Biochemist: Let's work through one design series against the ribosomal processing cysteine protease Prp from Mageeibacillus indolicus, with residues numbered sequentially along each chain. The target sequence is: MITVTFHSLAAESQLNGFSLVGHAGYAKPGQPDIVCAALTALSTGTIGTLQDILQVPIAYEVEDGNIACMVRTDGLDAGKLHDVDLILRSLQLAVQQIELSYGDEYVKIN
The binder is a nanobody, and its starting sequence is: QVQLVESGGGLVQAGGSLRLSCAASGSISSISGIGWYRQAPGKQRELVAAIFKRGTLIYADSVKGRFTLSRDNAKNTVYLQMNSLKPEDTAVYYCNVLGRPEYWGQGTQVTVSS
How does it sit?

Structural biologist: CDR2 does most of the work. Phe52 packs across the target's Ala59, Tyr60, Glu61, Ala68, Cys69 and Met70, while the backbone of residues 53 to 56 hydrogen-bonds to the target's Glu61. Arg54 also forms a salt bridge with the target's Glu63. In CDR3, Leu98 packs on Met70 and Pro101 on Ala10. From the framework, Tyr37 reaches Leu9 and Leu47 reaches Met70. All of this is modelled: the poses and the rankings we discuss are computed, and nobody has measured an affinity here.

Biochemist: The first step has two CDR2 edits, R54K and T56P. Arg54 has the contacts you described, and Thr56 hydrogen-bonds to the target's Glu61 through both backbone and side chain. Up, down, or flat: predicted binding after the pair?

Structural biologist: Down, by a wide margin, so the incumbent stays. The model finds no pose it trusts. Lysine keeps the positive charge, but proline lacks threonine's hydroxyl, so a lost polar contact to Glu61 may contribute. The pair can't be split here.

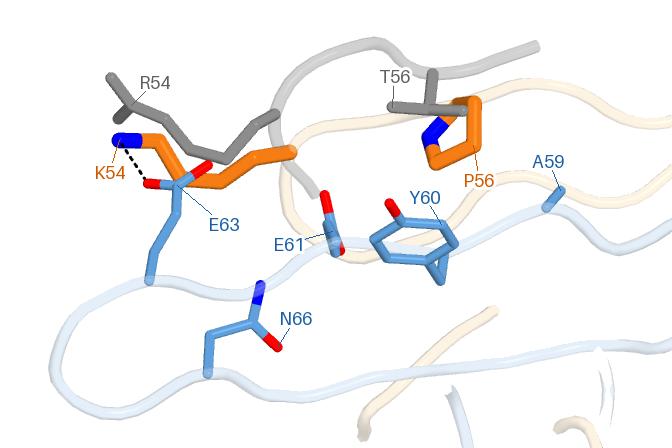
Close-up of R54K and T56P, with old side chains in gray, new ones in orange and the target's Ala59, Tyr60, Glu61, Glu63 and Asn66 in blue. In every panel, a dashed line is a polar contact in that particular model; the discussion ignores those that don't recur across predictions.

Biochemist: Next come L57Y in CDR2 and G99P in CDR3. Leu57 has no steady contact with the target, and Gly99 only brushes Thr5, Phe6 and His7. Does the pair reduce the binder's predicted affinity for the target?

Structural biologist: Yes, it reduces it greatly, and the incumbent is unchanged. Again no reliable pose emerges, so there are no new contacts to read. Proline is bulkier and more rigid than glycine, which may not suit that tight spot, but tyrosine at 57 could share the blame.

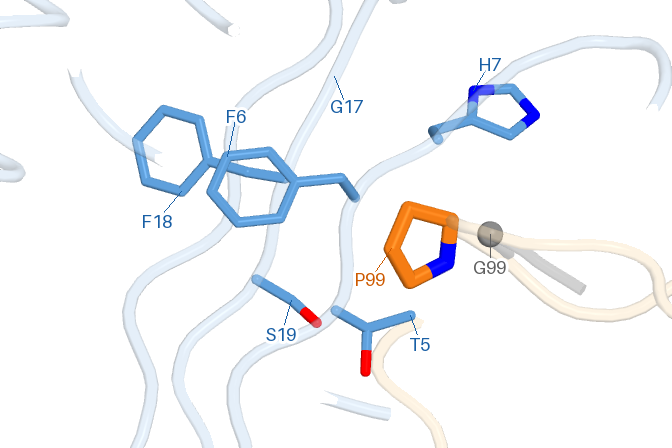
Close-up of G99P beside the target's Thr5, Phe6, His7, Gly17, Phe18 and Ser19.

Biochemist: This step tries tyrosine twice: K53Y in CDR2 and G99Y in CDR3. Lys53 gives a backbone hydrogen bond to the target's Glu61 and packs on Asn66. Gly99 still has only its light touch. Is the pair likely to strengthen binding?

Structural biologist: No, it is predicted to weaken it badly, and the incumbent holds. Tyr99 actually gains plenty, packing on Thr5, His7, Gly17, Phe18, Ser19, Ala68 and Met70. But Tyr53 loses the backbone bond to Glu61, and Leu47 comes off Met70. Perhaps the large new side chain gains its contacts at the expense of others. More contacts don't guarantee a better design.

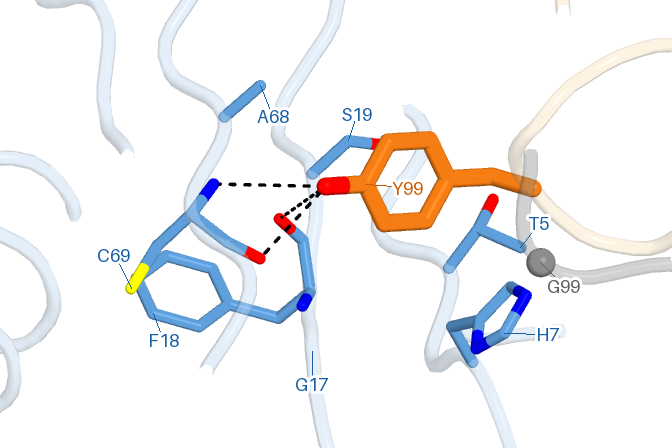
Close-up of G99Y beside the target's Thr5, His7, Gly17, Phe18, Ser19, Ala68 and Cys69.

Biochemist: R54K returns, now with L57I, also in CDR2. Arg54 holds Glu61 and Glu63 as before, and Leu57 touches nothing steadily. Up, down, or flat: predicted binding after these edits?

Structural biologist: Flat. The incumbent stays, and neither edit is carried forward. Lys54 keeps the backbone bond to Glu61 and packs on Glu61 and Glu63, though the salt bridge is no longer seen. Ile57 still makes no steady contact. Lysine's retained charge probably helps it pass here, which shifts suspicion for the first step toward T56P.

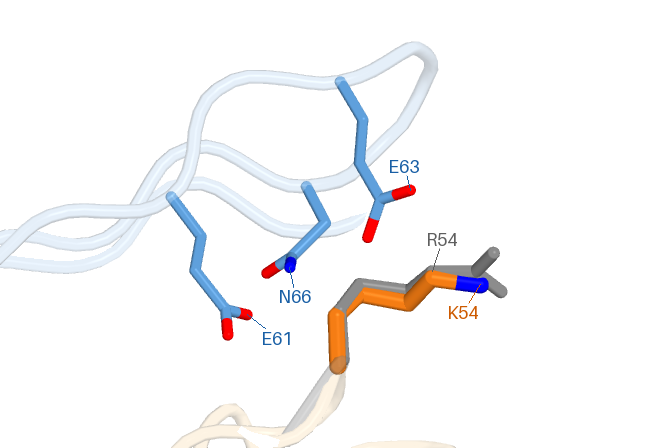
Close-up of R54K beside the target's Glu61, Glu63 and Asn66.

Biochemist: Now I31V in CDR1 and L98F in CDR3. Ile31 has no steady target contact, while Leu98 packs on Met70. Do they reduce the binder's predicted affinity for the target?

Structural biologist: No, they raise it, and both edits join the incumbent. Phe98 packs on His7 as well as Met70. Val31 remains without steady contact. Ser32 swaps its hydrogen bond from the target's Ser19 to Asn66, and Arg45 gains one to the backbone of Leu9. A larger, aromatic side chain at 98 plausibly covers more nonpolar surface, though the edits weren't separated.

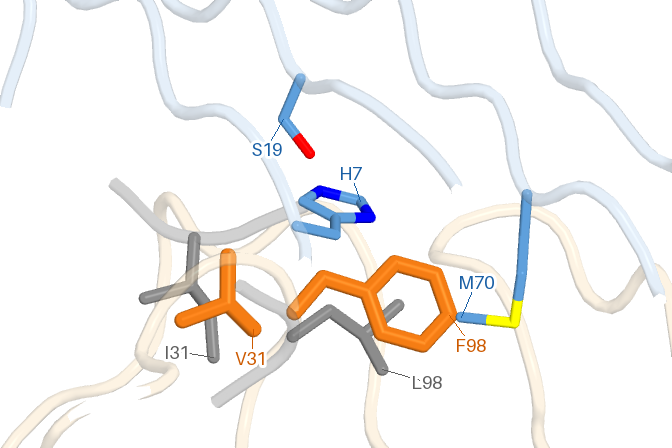
Close-up of L98F and I31V beside the target's His7, Ser19 and Met70.

Biochemist: From that new incumbent, the step is K53R in CDR2 with P101R in CDR3. Lys53 keeps its backbone bond to Glu61, and Pro101 now only grazes Ser8, Ala10 and Ala11. Is the pair likely to strengthen binding?

Structural biologist: Yes, likely, so both arginines are carried forward. Arg53 keeps the backbone bond and adds a salt bridge with the target's Glu63, a sensible pairing of opposite charges. Arg101 lies only loosely near Asn110. Nearby, Gly99 gains a backbone hydrogen bond to Thr5, and Arg100 hydrogen-bonds to and packs on Thr3. Which edit matters more is unresolved.

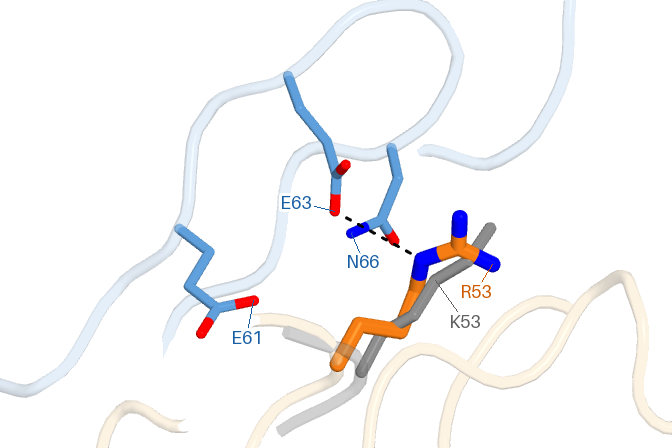
Close-up of K53R beside the target's Glu61, Glu63 and Asn66.

Biochemist: Two CDR1 edits follow, I28L and S32V. Ile28 has no steady contact, and Ser32 hydrogen-bonds to the target's Asn66. Up, down, or flat: expected binding after both?

Structural biologist: Down, clearly though not drastically, and the incumbent remains. Val32 packs on Asn66 and Ala68 but gives up the hydrogen bond, since valine has no polar group in its side chain. Phe52 also loses Tyr60, and Glu102 no longer packs on His7. Leu28 still touches nothing steadily. The lost polar contact is a reasonable suspect.

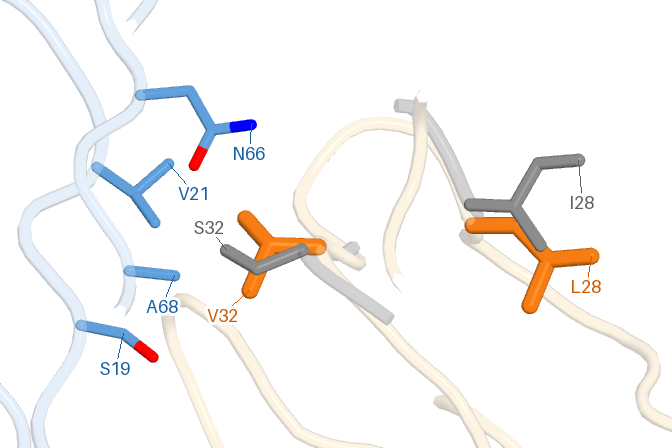
Close-up of S32V and I28L beside the target's Ser19, Val21, Asn66 and Ala68.

Biochemist: R54K appears once more, this time with R100V in CDR3. Arg54 bonds and packs as before on Glu61 and Glu63. Arg100 hydrogen-bonds to Thr3, packs on Thr3 and Val21, and makes backbone bonds to Thr5 and Asn110. Does this pair reduce the binder's predicted affinity for the target?

Structural biologist: Yes, heavily, and the incumbent stays. Yet Lys54 keeps its contacts, and Val100 keeps its packing and backbone bonds, losing only the bond to Thr3. The binder's Asp61 again sits close to the target's Asp74, two like charges. Those changes look too small to explain so large a drop.

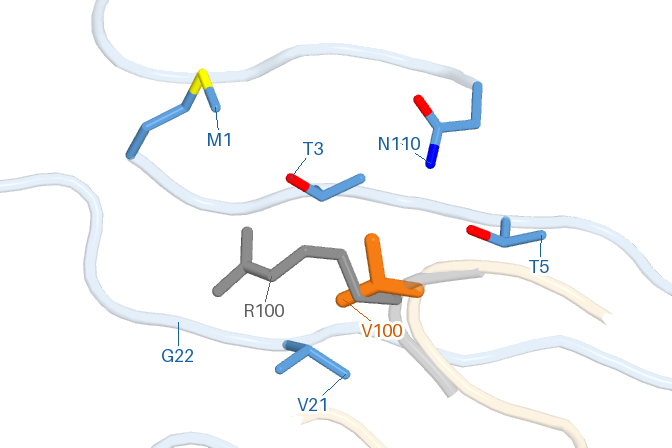
Close-up of R100V beside the target's Met1, Thr3, Thr5, Val21, Gly22 and Asn110.

Biochemist: Position 54 again, with R54D, plus L57V. Arg54's partners are still Glu61 and Glu63, and Leu57 just skims Ala59. Is this likely to strengthen binding?

Structural biologist: No, it is predicted to weaken it severely, and the incumbent is kept. No dependable pose comes out. Aspartate would put a negative charge beside two glutamates, so repulsion is the natural inference, though L57V came along too.

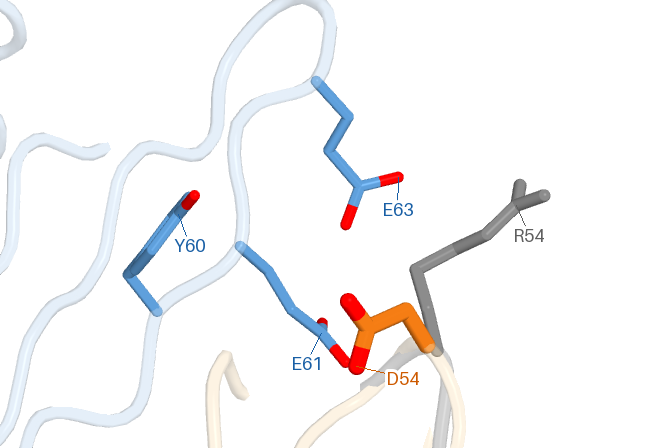
Close-up of R54D, with the variant laid onto the earlier design's pose, beside the target's Tyr60, Glu61 and Glu63.

Biochemist: Back to CDR1, with I28L and S30G. Ile28 has no steady contact, and Ser30 only skirts the target's Val21. Up, down, or flat: modelled binding after the pair?

Structural biologist: Up, and both edits are carried forward. The contacts don't say why: Leu28 still touches nothing steadily, Gly30 skirts Val21 just as serine did, and Arg100 even loses its side-chain bond to Thr3. It does show that I28L needn't be harmful, which turns more suspicion on S32V in the earlier pair.

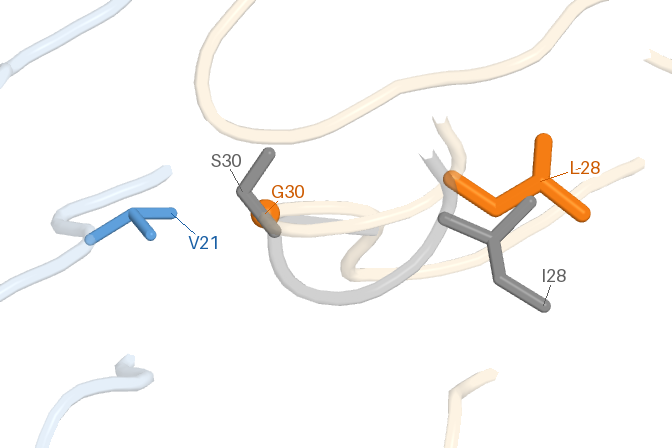
Close-up of S30G and I28L beside the target's Val21.

Biochemist: On that incumbent, S32G in CDR1 and R54F in CDR2. Ser32 bonds to Asn66; Arg54 has its backbone bond to Glu61 and its salt bridge with Glu63. Do they reduce the binder's predicted affinity for the target?

Structural biologist: Yes, by a large amount, so the incumbent stands. Phe54 keeps the backbone bond and packs on Glu61, Glu63 and Asn66, but it carries no charge to pair with Glu63. Gly32 loses the bond to Asn66, and Arg53's salt bridge goes as well. Lost polar and charged contacts fit the drop, without dividing it between the edits.

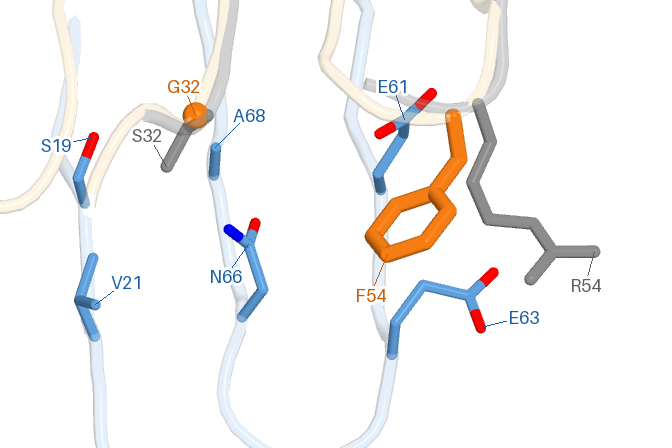
Close-up of R54F and S32G beside the target's Ser19, Val21, Glu61, Glu63, Asn66 and Ala68.

Biochemist: Asparagine goes in twice, as R53N in CDR2 and G99N in CDR3. Arg53 has the backbone bond to Glu61 and the salt bridge with Glu63; Gly99 has the backbone bond to Thr5. Is the pair likely to strengthen binding?

Structural biologist: No, it probably weakens it a great deal. The incumbent is unchanged. Asn53 keeps the backbone bond but, being uncharged, not the salt bridge. Asn99 packs on Thr5 in place of the backbone bond. Phe52 also loses Met70. Either edit could be responsible.

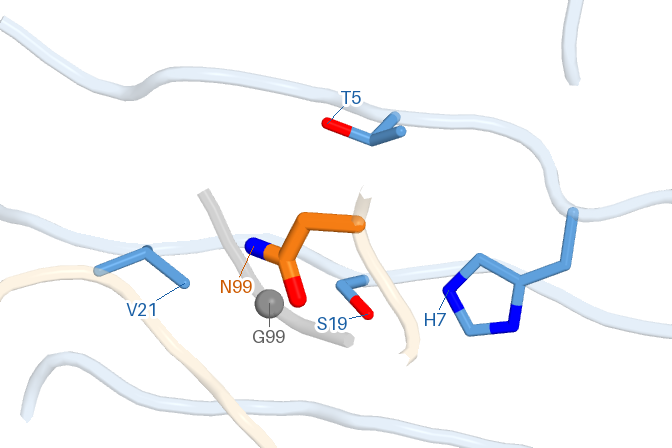
Close-up of G99N beside the target's Thr5, His7, Ser19 and Val21.

Biochemist: Two more in CDR2: R54P and Y59E. Arg54 has the same role, and Tyr59 gives a backbone hydrogen bond to the target's Arg72. Up, down, or flat: predicted binding after them?

Structural biologist: Down, and far down, leaving the incumbent in place. The model offers no convincing pose. Proline has no charge to pair with Glu63, which may be part of it, but Y59E can't be cleared.

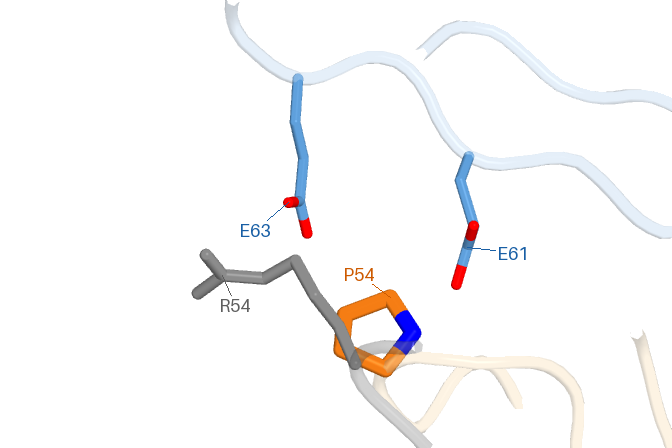
Close-up of R54P beside the target's Glu61 and Glu63.

Biochemist: G99N comes back, now with G30Y in CDR1. Gly99 holds its backbone bond to Thr5, and Gly30 merely skirts Val21. Does the pair reduce the binder's predicted affinity for the target?

Structural biologist: Yes, strongly, and the incumbent remains. Tyr30 gains nothing beyond the same faint touch on Val21. Asn99 loses the bond to Thr5 and lies loosely near Thr5, Ser19, Val21 and Asn110, while Arg100 stops packing on Thr3. Asparagine's extra size at 99 may be the trouble, as both steps with it fall far short.

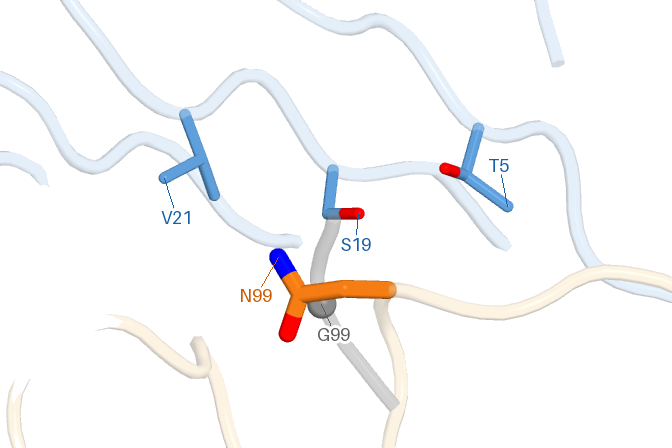
Close-up of G99N beside the target's Thr5, Ser19 and Val21.

Biochemist: Now the CDR2 anchor itself: F52Y, with R53K. Phe52 packs on its six target residues, Ala59 through Glu61 and Ala68 through Met70, and Arg53 has its bond and salt bridge. Is this likely to strengthen binding?

Structural biologist: No, a large loss is predicted, and the incumbent stays. No trustworthy pose is found. Lysine at 53 was there in the starting design, so F52Y is the likelier culprit: it adds a polar hydroxyl to a side chain that packs on largely nonpolar surface. That remains an inference.

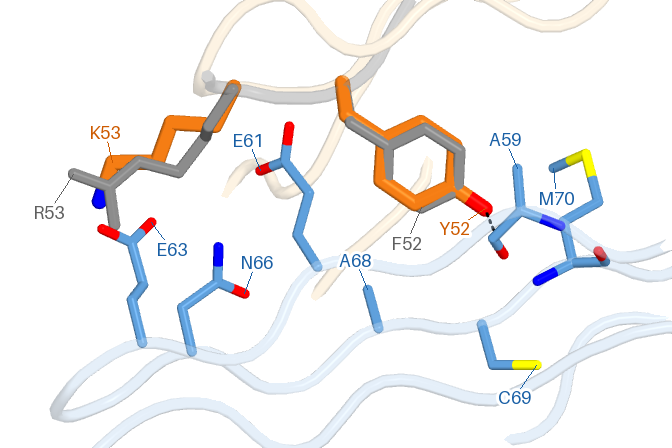
Close-up of F52Y and R53K beside the target's Ala59, Glu61, Glu63, Asn66, Ala68, Cys69 and Met70.

Biochemist: Phe52 again, as F52I, with E102H in CDR3. Phe52's contacts are the same, and Glu102 hydrogen-bonds to and packs on the target's His7. Up, down, or flat: computed binding after both?

Structural biologist: Down, by a large margin, with the incumbent untouched. Once more there is no pose to rely on. Isoleucine is nonpolar but smaller than phenylalanine and not aromatic, so it probably fills less of that surface. Replacing Glu102 also removes a negative charge beside His7, so the blame may be shared.

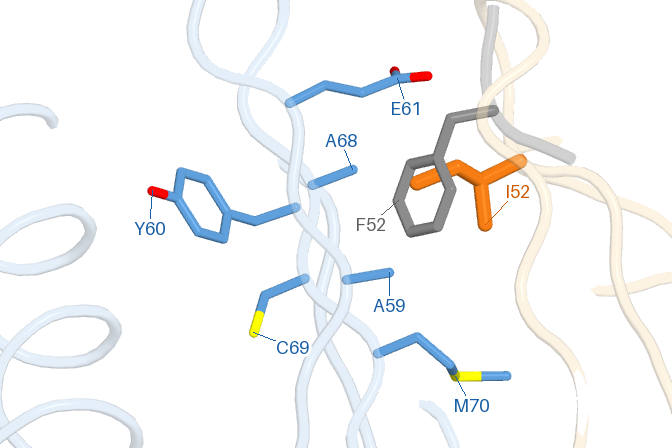
Close-up of F52I beside the target's Ala59, Tyr60, Glu61, Ala68, Cys69 and Met70.

Biochemist: Then two neighbours in CDR3, F98D and G99V. Phe98 packs on His7 and Met70, and Gly99 has its backbone bond to Thr5. Do they reduce the binder's predicted affinity for the target?

Structural biologist: Yes, considerably, so the incumbent stands. Asp98 still packs on His7 and gains a backbone bond to it, but loses Met70, as a small charged side chain plausibly would. Val99 packs on His7 and Leu9 without the bond to Thr5, and Arg53's salt bridge disappears.

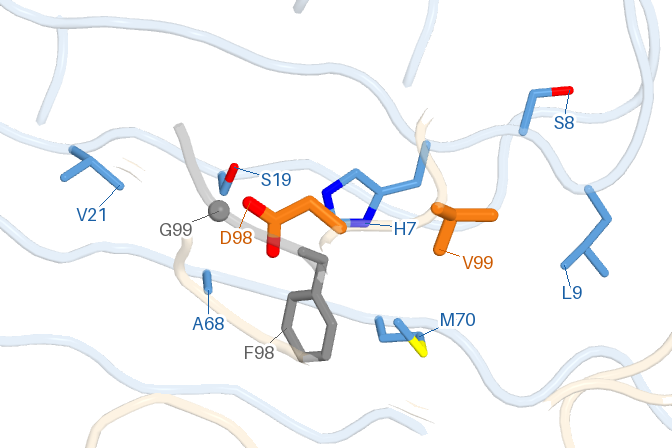
Close-up of F98D and G99V beside the target's His7, Ser8, Leu9, Ser19, Val21, Ala68 and Met70.

Biochemist: So which design finishes as the overall best?

Structural biologist: The one carrying I28L, S30G, I31V, K53R, L98F and P101R, predicted to be far better than the start. Its sequence is: QVQLVESGGGLVQAGGSLRLSCAASGSLSGVSGIGWYRQAPGKQRELVAAIFRRGTLIYADSVKGRFTLSRDNAKNTVYLQMNSLKPEDTAVYYCNVFGRREYWGQGTQVTVSS

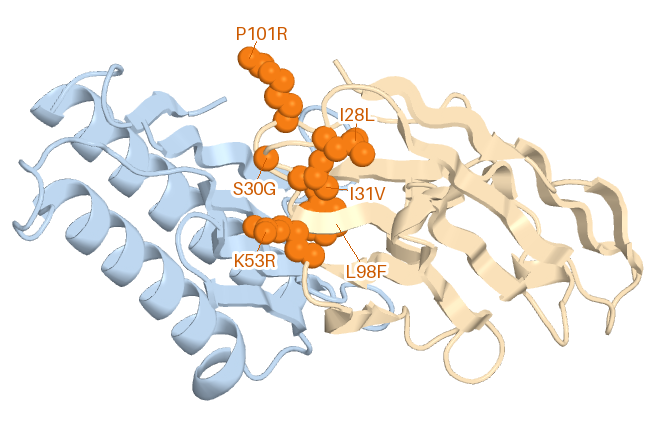
The whole final complex, with the target in pale blue, the binder in pale orange and the side chains that differ from the start as orange spheres.

Biochemist: What, then, does this target want from a binder?

Structural biologist: The predictions favor a large, purely nonpolar aromatic at 52, over the target's Ala59 to Glu61 and Ala68 to Met70; tyrosine and isoleucine both came with steep losses. Beside it, the target's Glu61 and Glu63 call for positive charge. Arginine suits 53, where lysine also served but tyrosine and asparagine fared badly. At 54, arginine is the safest choice: lysine broke even once, while aspartate, proline and phenylalanine all sat in much weaker designs.

Biochemist: And outside that patch?

Structural biologist: At 98, favor a large nonpolar side chain against His7 and Met70, and avoid aspartate. Keep glycine at 99, since proline, tyrosine, asparagine and valine all accompanied large drops. Keep a small polar serine at 32, near Asn66, and be wary of proline at 56, where threonine bonds to Glu61. Arg100 and Glu102 are also best left alone, on thinner evidence. The gains that came with changes at 28, 30, 31 and 101 aren't explained by direct contacts. And because every step paired two edits, these are preferences to test one at a time, not settled rules.